# Editing a minibinder against prefoldin subunit beta

The target is prefoldin subunit beta from Candidatus Aenigmatarchaeota archaeon.

Target sequence: MADESVEQEYLLLQQQLRNILIQKEALKLQIAEIDAALNELSRCEEENVYKLVGNVMIKKKKEEVEKELNEVKEDSQIRINSLESVEKDLIEKIKRIEEKLKSKVS

Starting binder: MSNEEIKAIIREQLEEVLQDLLVMAAPDGDPNEDARERFRKRMEKRVDRMMERVEKFLERMNQ

Backbone model:
């Protein structure tokens, strides 16, 4: 009974850590694509660019797009930092439970 | 949640982000159907490349 409850908590924490790591990886990929886009915009001499929304091309000022991309990047980095804090806490909890489970098996 | 379900969710999220990012390197003048198709193909290639990295990441997590 108590062993099954600890094992269930261990599995839950492992799933939570897995979800955190996946979210962090997706945000890192998003930032890499934002950086690639900002680099291409920095080489563009045009004042306006086009954004594809569905089948429609929308004209926007390059400076406005650069500002929007930087804001998304900042928000993504803040979220990554938050996820890293949760990741650290989950790793500590998992390690403590692993030691409990190892001790009880022996 | 299965790896296939996770990949589908991540792909949808990445497609939404890339639609916001396909504003770079616009051609001179108004874009035509060929320009739209080139942007769409570039987006698909970028999503596919990113999904390859997600797949490798998920494989490492299963070990």

All structures and binding outcomes here are computed predictions, not measurements.

## V23R

Introducing V23R into the starting design, our first baseline, greatly weakens predicted binding. The binder's loop residue V23 rests against V49, Y50 and K51 on a target strand, while the arginine variant finds no reliable binding position. A long, charged side chain probably fits poorly here.

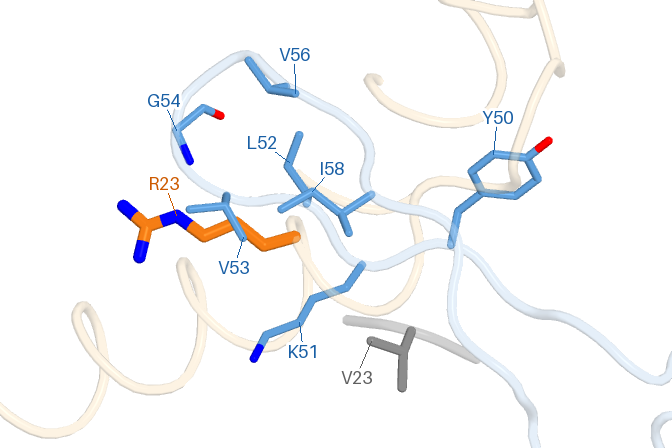
V23R overlaid on the baseline pose near target Y50, K51 and L52, with the old side chain gray, the new one orange and the target blue. The close-ups each come from a single predicted structure, whose polar contacts are dashed; the text follows the consensus of the predictions, so the two can differ.

## A26F and M61V

Modeling A26F with M61V strongly destabilizes the complex. In the baseline, loop residue A26 touches target Y50, and M61 in the second helix lies against target R18, L21 and I22. The variant cannot be placed with confidence. Crowding in the loop or lost reach at 61 could be responsible.

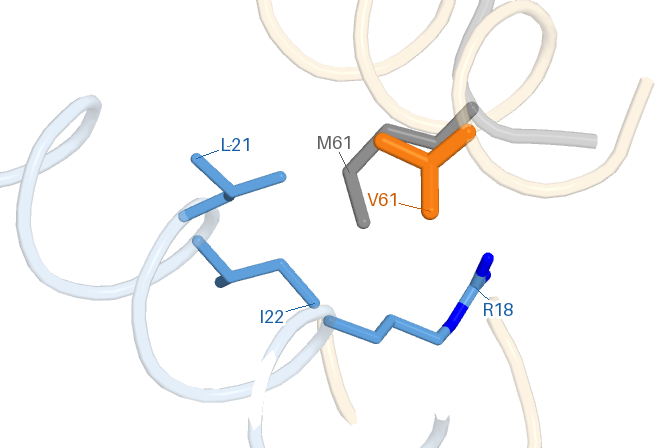
M61V overlaid on the baseline pose beside target R18, L21 and I22.

## I6V and R40Q

With I6V and R40Q, the binder's predicted hold is about the same. Valine keeps the first helix in contact with target I22. Glutamine gives up R40's hydrogen bond to target N55, and binder D20 loses its salt bridge to target K51, so neither link seems essential. The baseline stays.

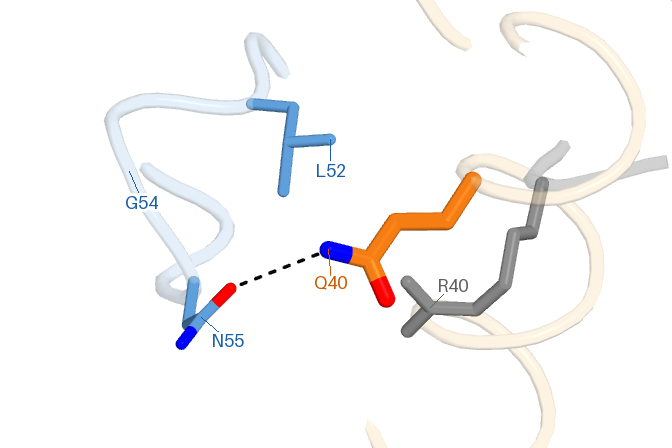
R40Q near target L52, G54 and N55.

## V17F and A25P

Per the model, V17F with A25P probably enhances recognition of the target. V17, in the first helix, meets only target Q30, while phenylalanine also reaches the hydrophobic I34. Proline at 25 just grazes target Y50 and may stiffen the loop. This comparison cannot divide the credit, and both replacements enter the baseline.

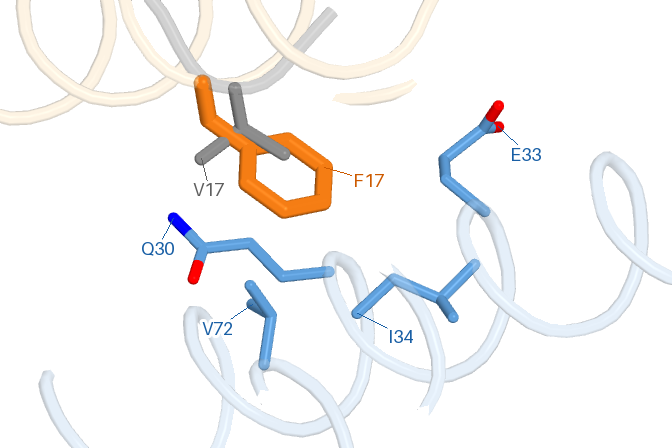
V17F among target Q30, E33, I34 and V72.

## R46H

The binder bearing R46H is predicted to engage the target less tightly than the baseline does. From the second helix, R46 forms salt bridges with target E33 and E40. The shorter, mostly neutral histidine offers just a hydrogen bond to E33, though that alone does not establish the cause. Arginine stays.

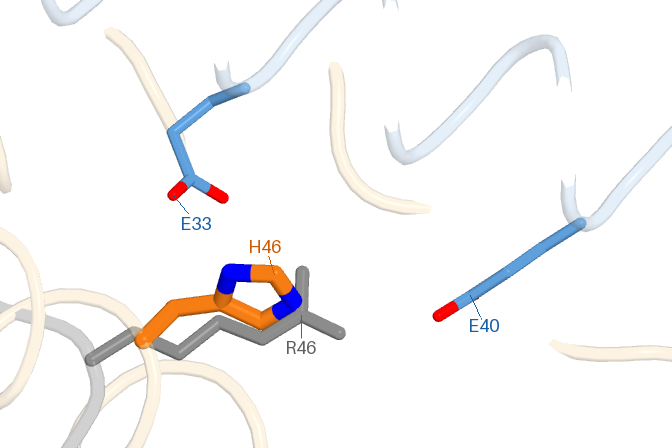
R46H opposite target E33 and E40.

## F39Y

For F39Y, the prediction is stronger binding. F39, in the second helix, sits against target L52. Tyrosine preserves that contact and adds target K51, while binder M50 picks up target Q30. The ring with a polar tip may suit this mix of hydrophobic and charged neighbors. Y39 is carried forward.

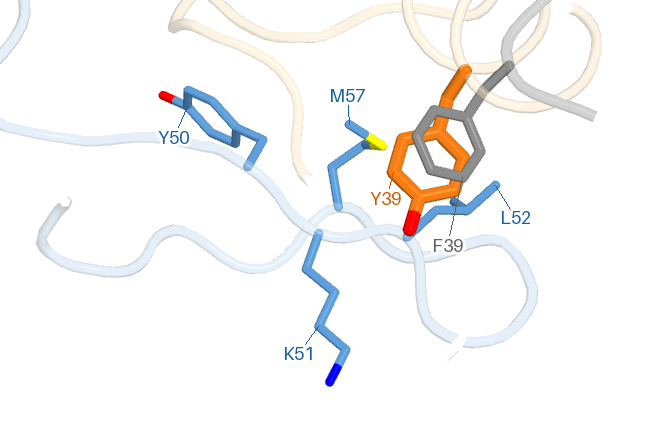
F39Y beside target Y50, K51, L52 and M57.

## F17Q and N62W

When F17Q and N62W enter the baseline, predicted binding falls sharply. Glutamine retains target Q30 but loses I34. Near the binder's C-terminus, tryptophan leans on target R18 in place of asparagine's hydrogen bond. Either change could be costly, and neither is kept.

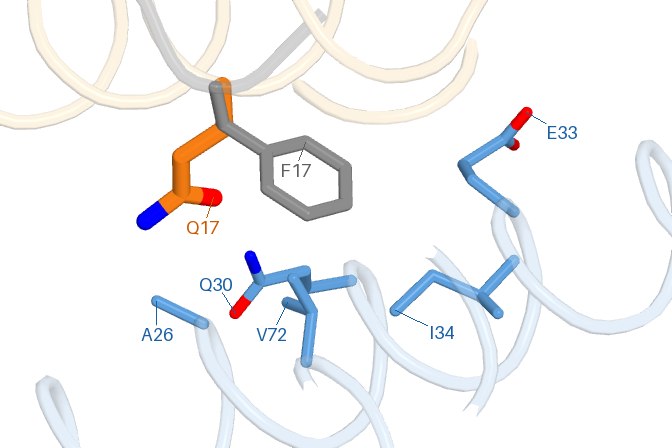
F17Q near target Q30, E33 and I34.

## F17V

Modeled alone, F17V destabilizes the complex. Restoring valine keeps target Q30 but gives up I34. Since P25 is still present, this isolates a benefit from phenylalanine, plausibly its longer hydrophobic reach. F17 stays.

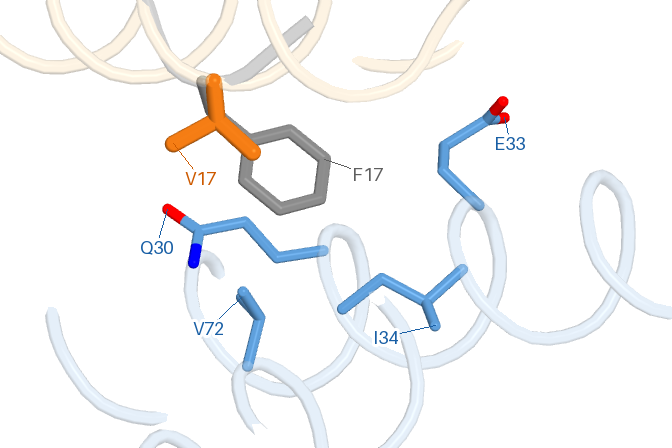
F17V facing target Q30, E33, I34 and V72.

## F17Y

With F17Y, the predicted hold loosens greatly. Tyrosine still touches target Q30 and I34, so those contacts do not explain the drop. Its hydroxyl may be awkward to bury here, or may shift the binder, whose V23 trades target V65 for L41 and whose R36 leaves target L52 and N55. The baseline is unchanged.

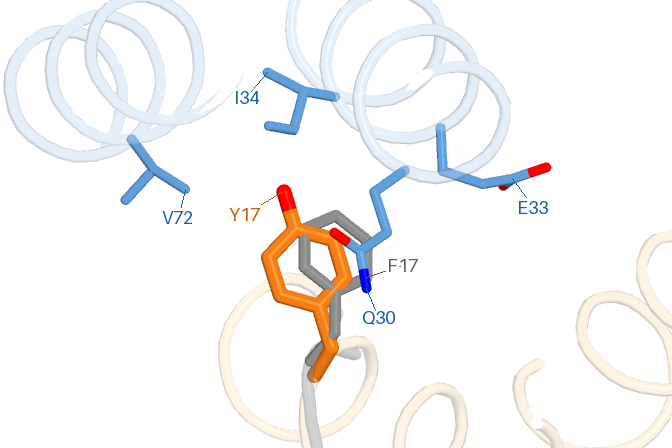
F17Y among target Q30, E33, I34 and V72.

## M24V

The model suggests that M24V impairs recognition. Either residue at this loop position makes a backbone hydrogen bond with target Y50. Farther away, binder L14 and M50 lose target Q30, and binder L58 loses target I22. The branched valine may alter how the binder sits, and M24 is retained.

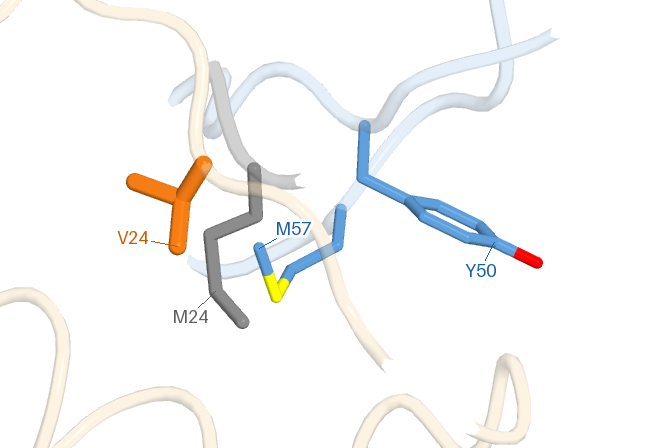
M24V near target Y50 and M57.

## Q13L and V54I

The binder carrying Q13L and V54I is expected to engage less tightly than the baseline. In the first helix, leucine loses Q13's faint contact with target Q30. In the second, isoleucine settles against target A26 and L29, improving on valine's brush with L29. The contacts do not clearly explain the decline, and both replacements are dropped.

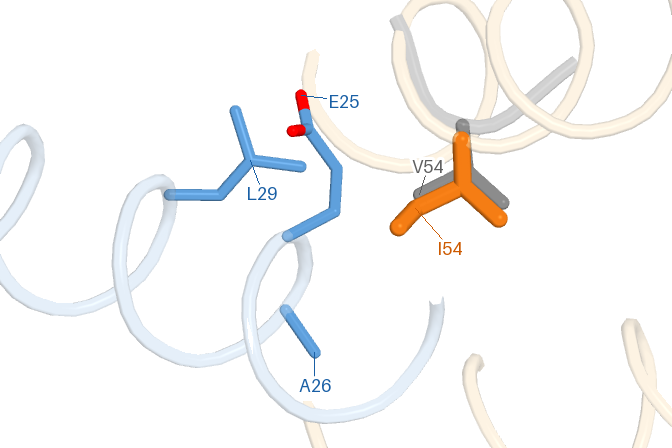
V54I beside target E25, A26 and L29.

## F17N and M24Y

F17N with M24Y is predicted to reduce binding substantially. Asparagine hydrogen-bonds to target Q30 but misses I34, while tyrosine at 24 preserves the backbone bond to target Y50. The result fits a preference for phenylalanine at 17, although M24Y may share the blame. Neither is adopted.

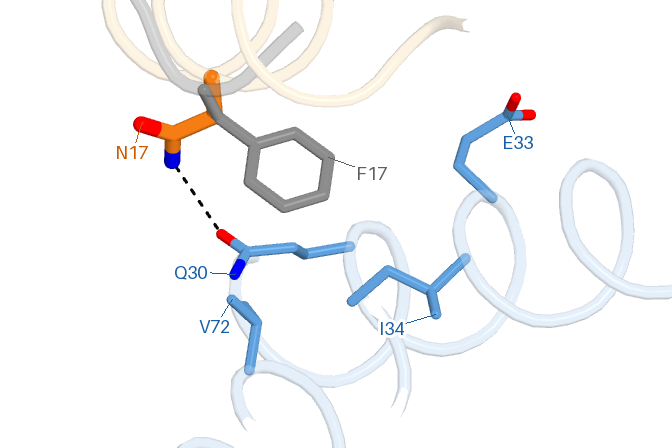
F17N near target Q30, E33 and I34.

## L14F

Adding L14F improves predicted binding. L14, roughly a helical turn from F17, touches target Q30. Phenylalanine spreads across A26, L29 and Q30, probably covering more of the nonpolar surface on that target helix. F14 joins the baseline.

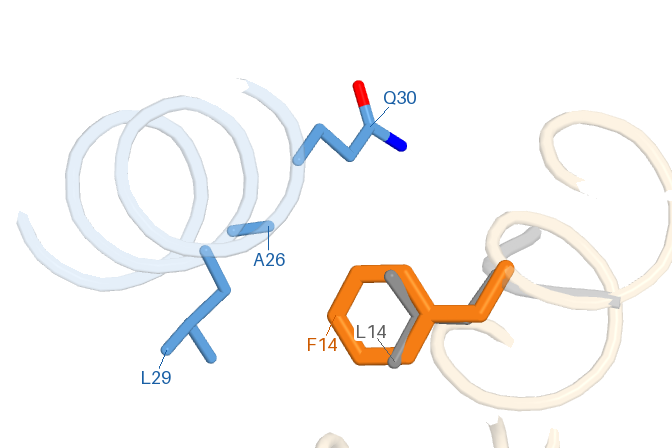
L14F against target A26, L29 and Q30.

## Q19R and M61E

Modeling Q19R with M61E destabilizes the complex. Q19, late in the first helix, hydrogen-bonds to the backbone of target L52, which arginine only skims. Glutamate at 61 keeps target R18 but loses L21 and I22, hydrophobic neighbors that should suit methionine better. The effects are not separated, and the baseline stands.

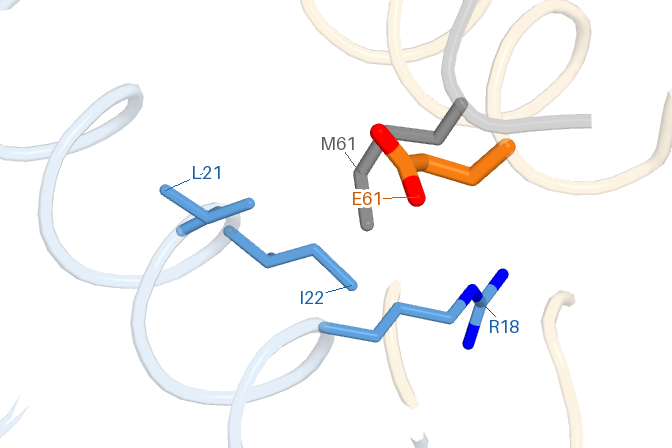
M61E beside target R18, L21 and I22.

## N3D and Q19K

With N3D and Q19K, the predicted hold is essentially unchanged. Near the binder's N-terminus, aspartate turns a hydrogen bond with target R18 into a salt bridge. Lysine at 19 loses the bond to target L52's backbone. The changes may cancel or may both matter little, and neither is kept.

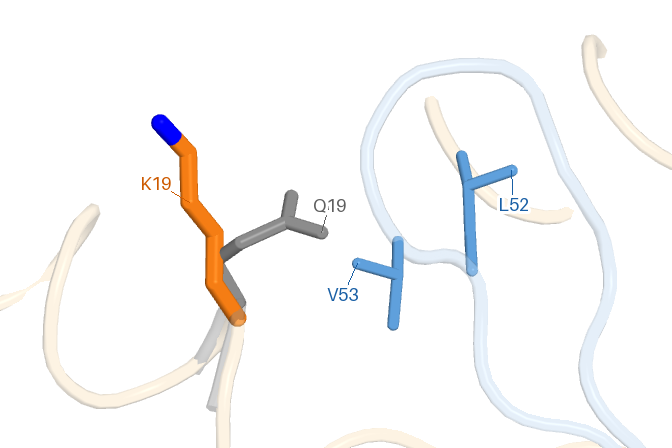
Q19K near target L52 and V53.

## L22F

According to the model, L22F probably leaves recognition intact. Both side chains at this loop position make only glancing contact with target Y50 and K51, so the ring seems to have little to gain. L22 stays.

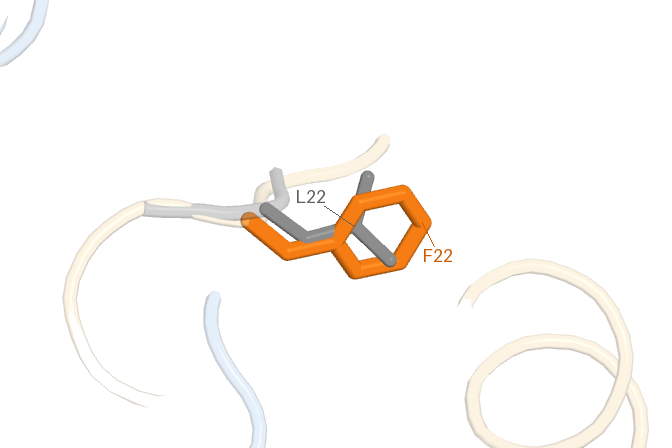
L22F, with no target residue close enough to be drawn.

## R46A

The binder bearing R46A is predicted to engage about as tightly as the baseline. Alanine removes the salt bridge to target E33 and hardly reaches that residue. The bridge therefore looks dispensable here, and the earlier histidine penalty may reflect something particular to its ring or to that baseline. R46 remains.

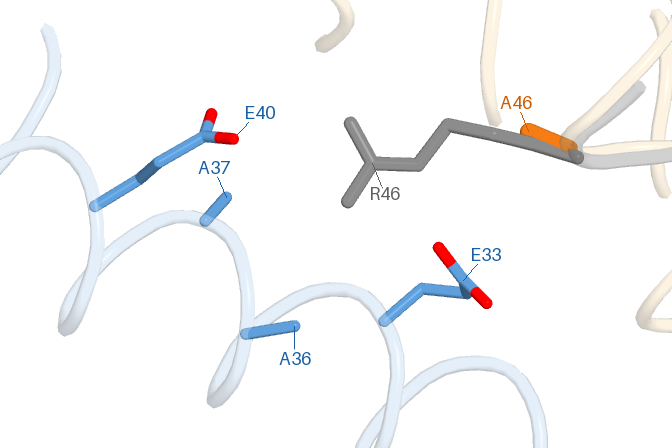
R46A opposite target E33, A36, A37 and E40.

## R53K

For R53K, the prediction is no real change in binding. Both residues lie against target L29 from the second helix, probably using the nonpolar stem they share. The baseline keeps arginine.

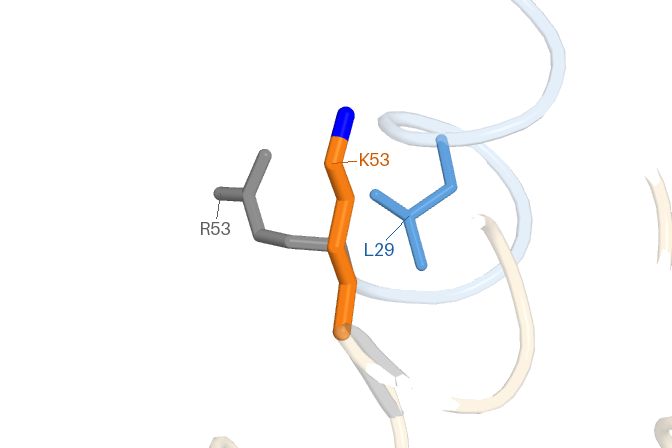
R53K beside target L29.

## L21N and M43I

Introducing L21N and M43I improves predicted binding. At the end of the first helix, asparagine keeps leucine's contact with target V72 but loses L69. In the second helix, isoleucine brushes target L52, where M43 had no lasting contact.

These local changes do not explain the gain, but a wider adjustment might. Binder M1 gains a backbone hydrogen bond to target Q15, binder I10 reaches target A26, and binder Q19 moves its hydrogen bond from the backbone of target L52 to that of G54. Both replacements are kept, with neither tested alone.

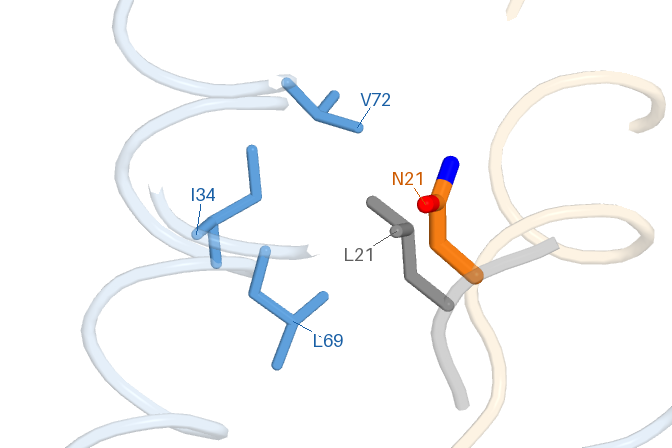
L21N near target I34, L69 and V72.

## The resulting design

The best design carries L14F, V17F, L21N, A25P, F39Y and M43I. It has a confidently modeled interface and is predicted to bind far better than the starting design.

Final binder: MSNEEIKAIIREQFEEFLQDNLVMPAPDGDPNEDARERYRKRIEKRVDRMMERVEKFLERMNQ

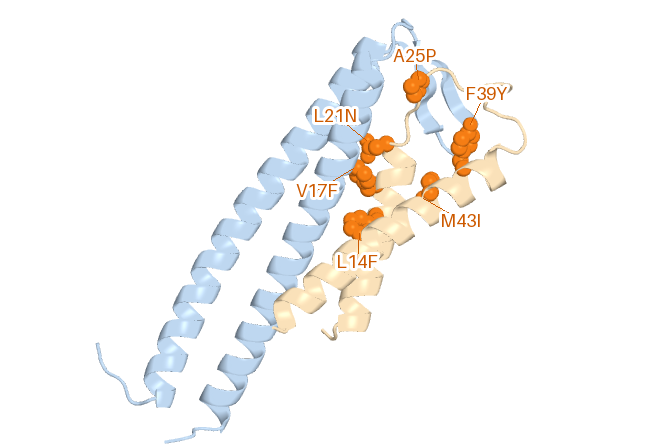
The final complex, with the target pale blue, the binder pale orange and the side chains that differ from the start as orange spheres.

## What this target wants from a binder

The predictions favor hydrophobic coverage of the target helix from L21 to I34. Phenylalanine is preferred at binder position 14, over target A26, L29 and Q30, and at 17, where it reaches target I34. Position 17 is selective: valine and tyrosine each do worse alone, and both pairs with a polar amide there fare badly. Binder I6, I10, M50, F57, L58 and M61 extend the coverage, though only some are tested.

Along the target's strands, the models favor a binder loop that makes backbone hydrogen bonds through L22 and M24 to target L52 and Y50, with tyrosine at 39 lying against target L52 and M57. They support keeping a compact nonpolar valine at 23 and methionine at 24. Asparagine at 21, proline at 25 and isoleucine at 43 have support only as members of pairs.

Salt bridges appear less important, and binder position 46 tolerates alanine. The predictions argue against arginine at 23, tyrosine at 17, valine at 24 and histidine at 46, and, on paired evidence only, against a short or charged side chain at 61.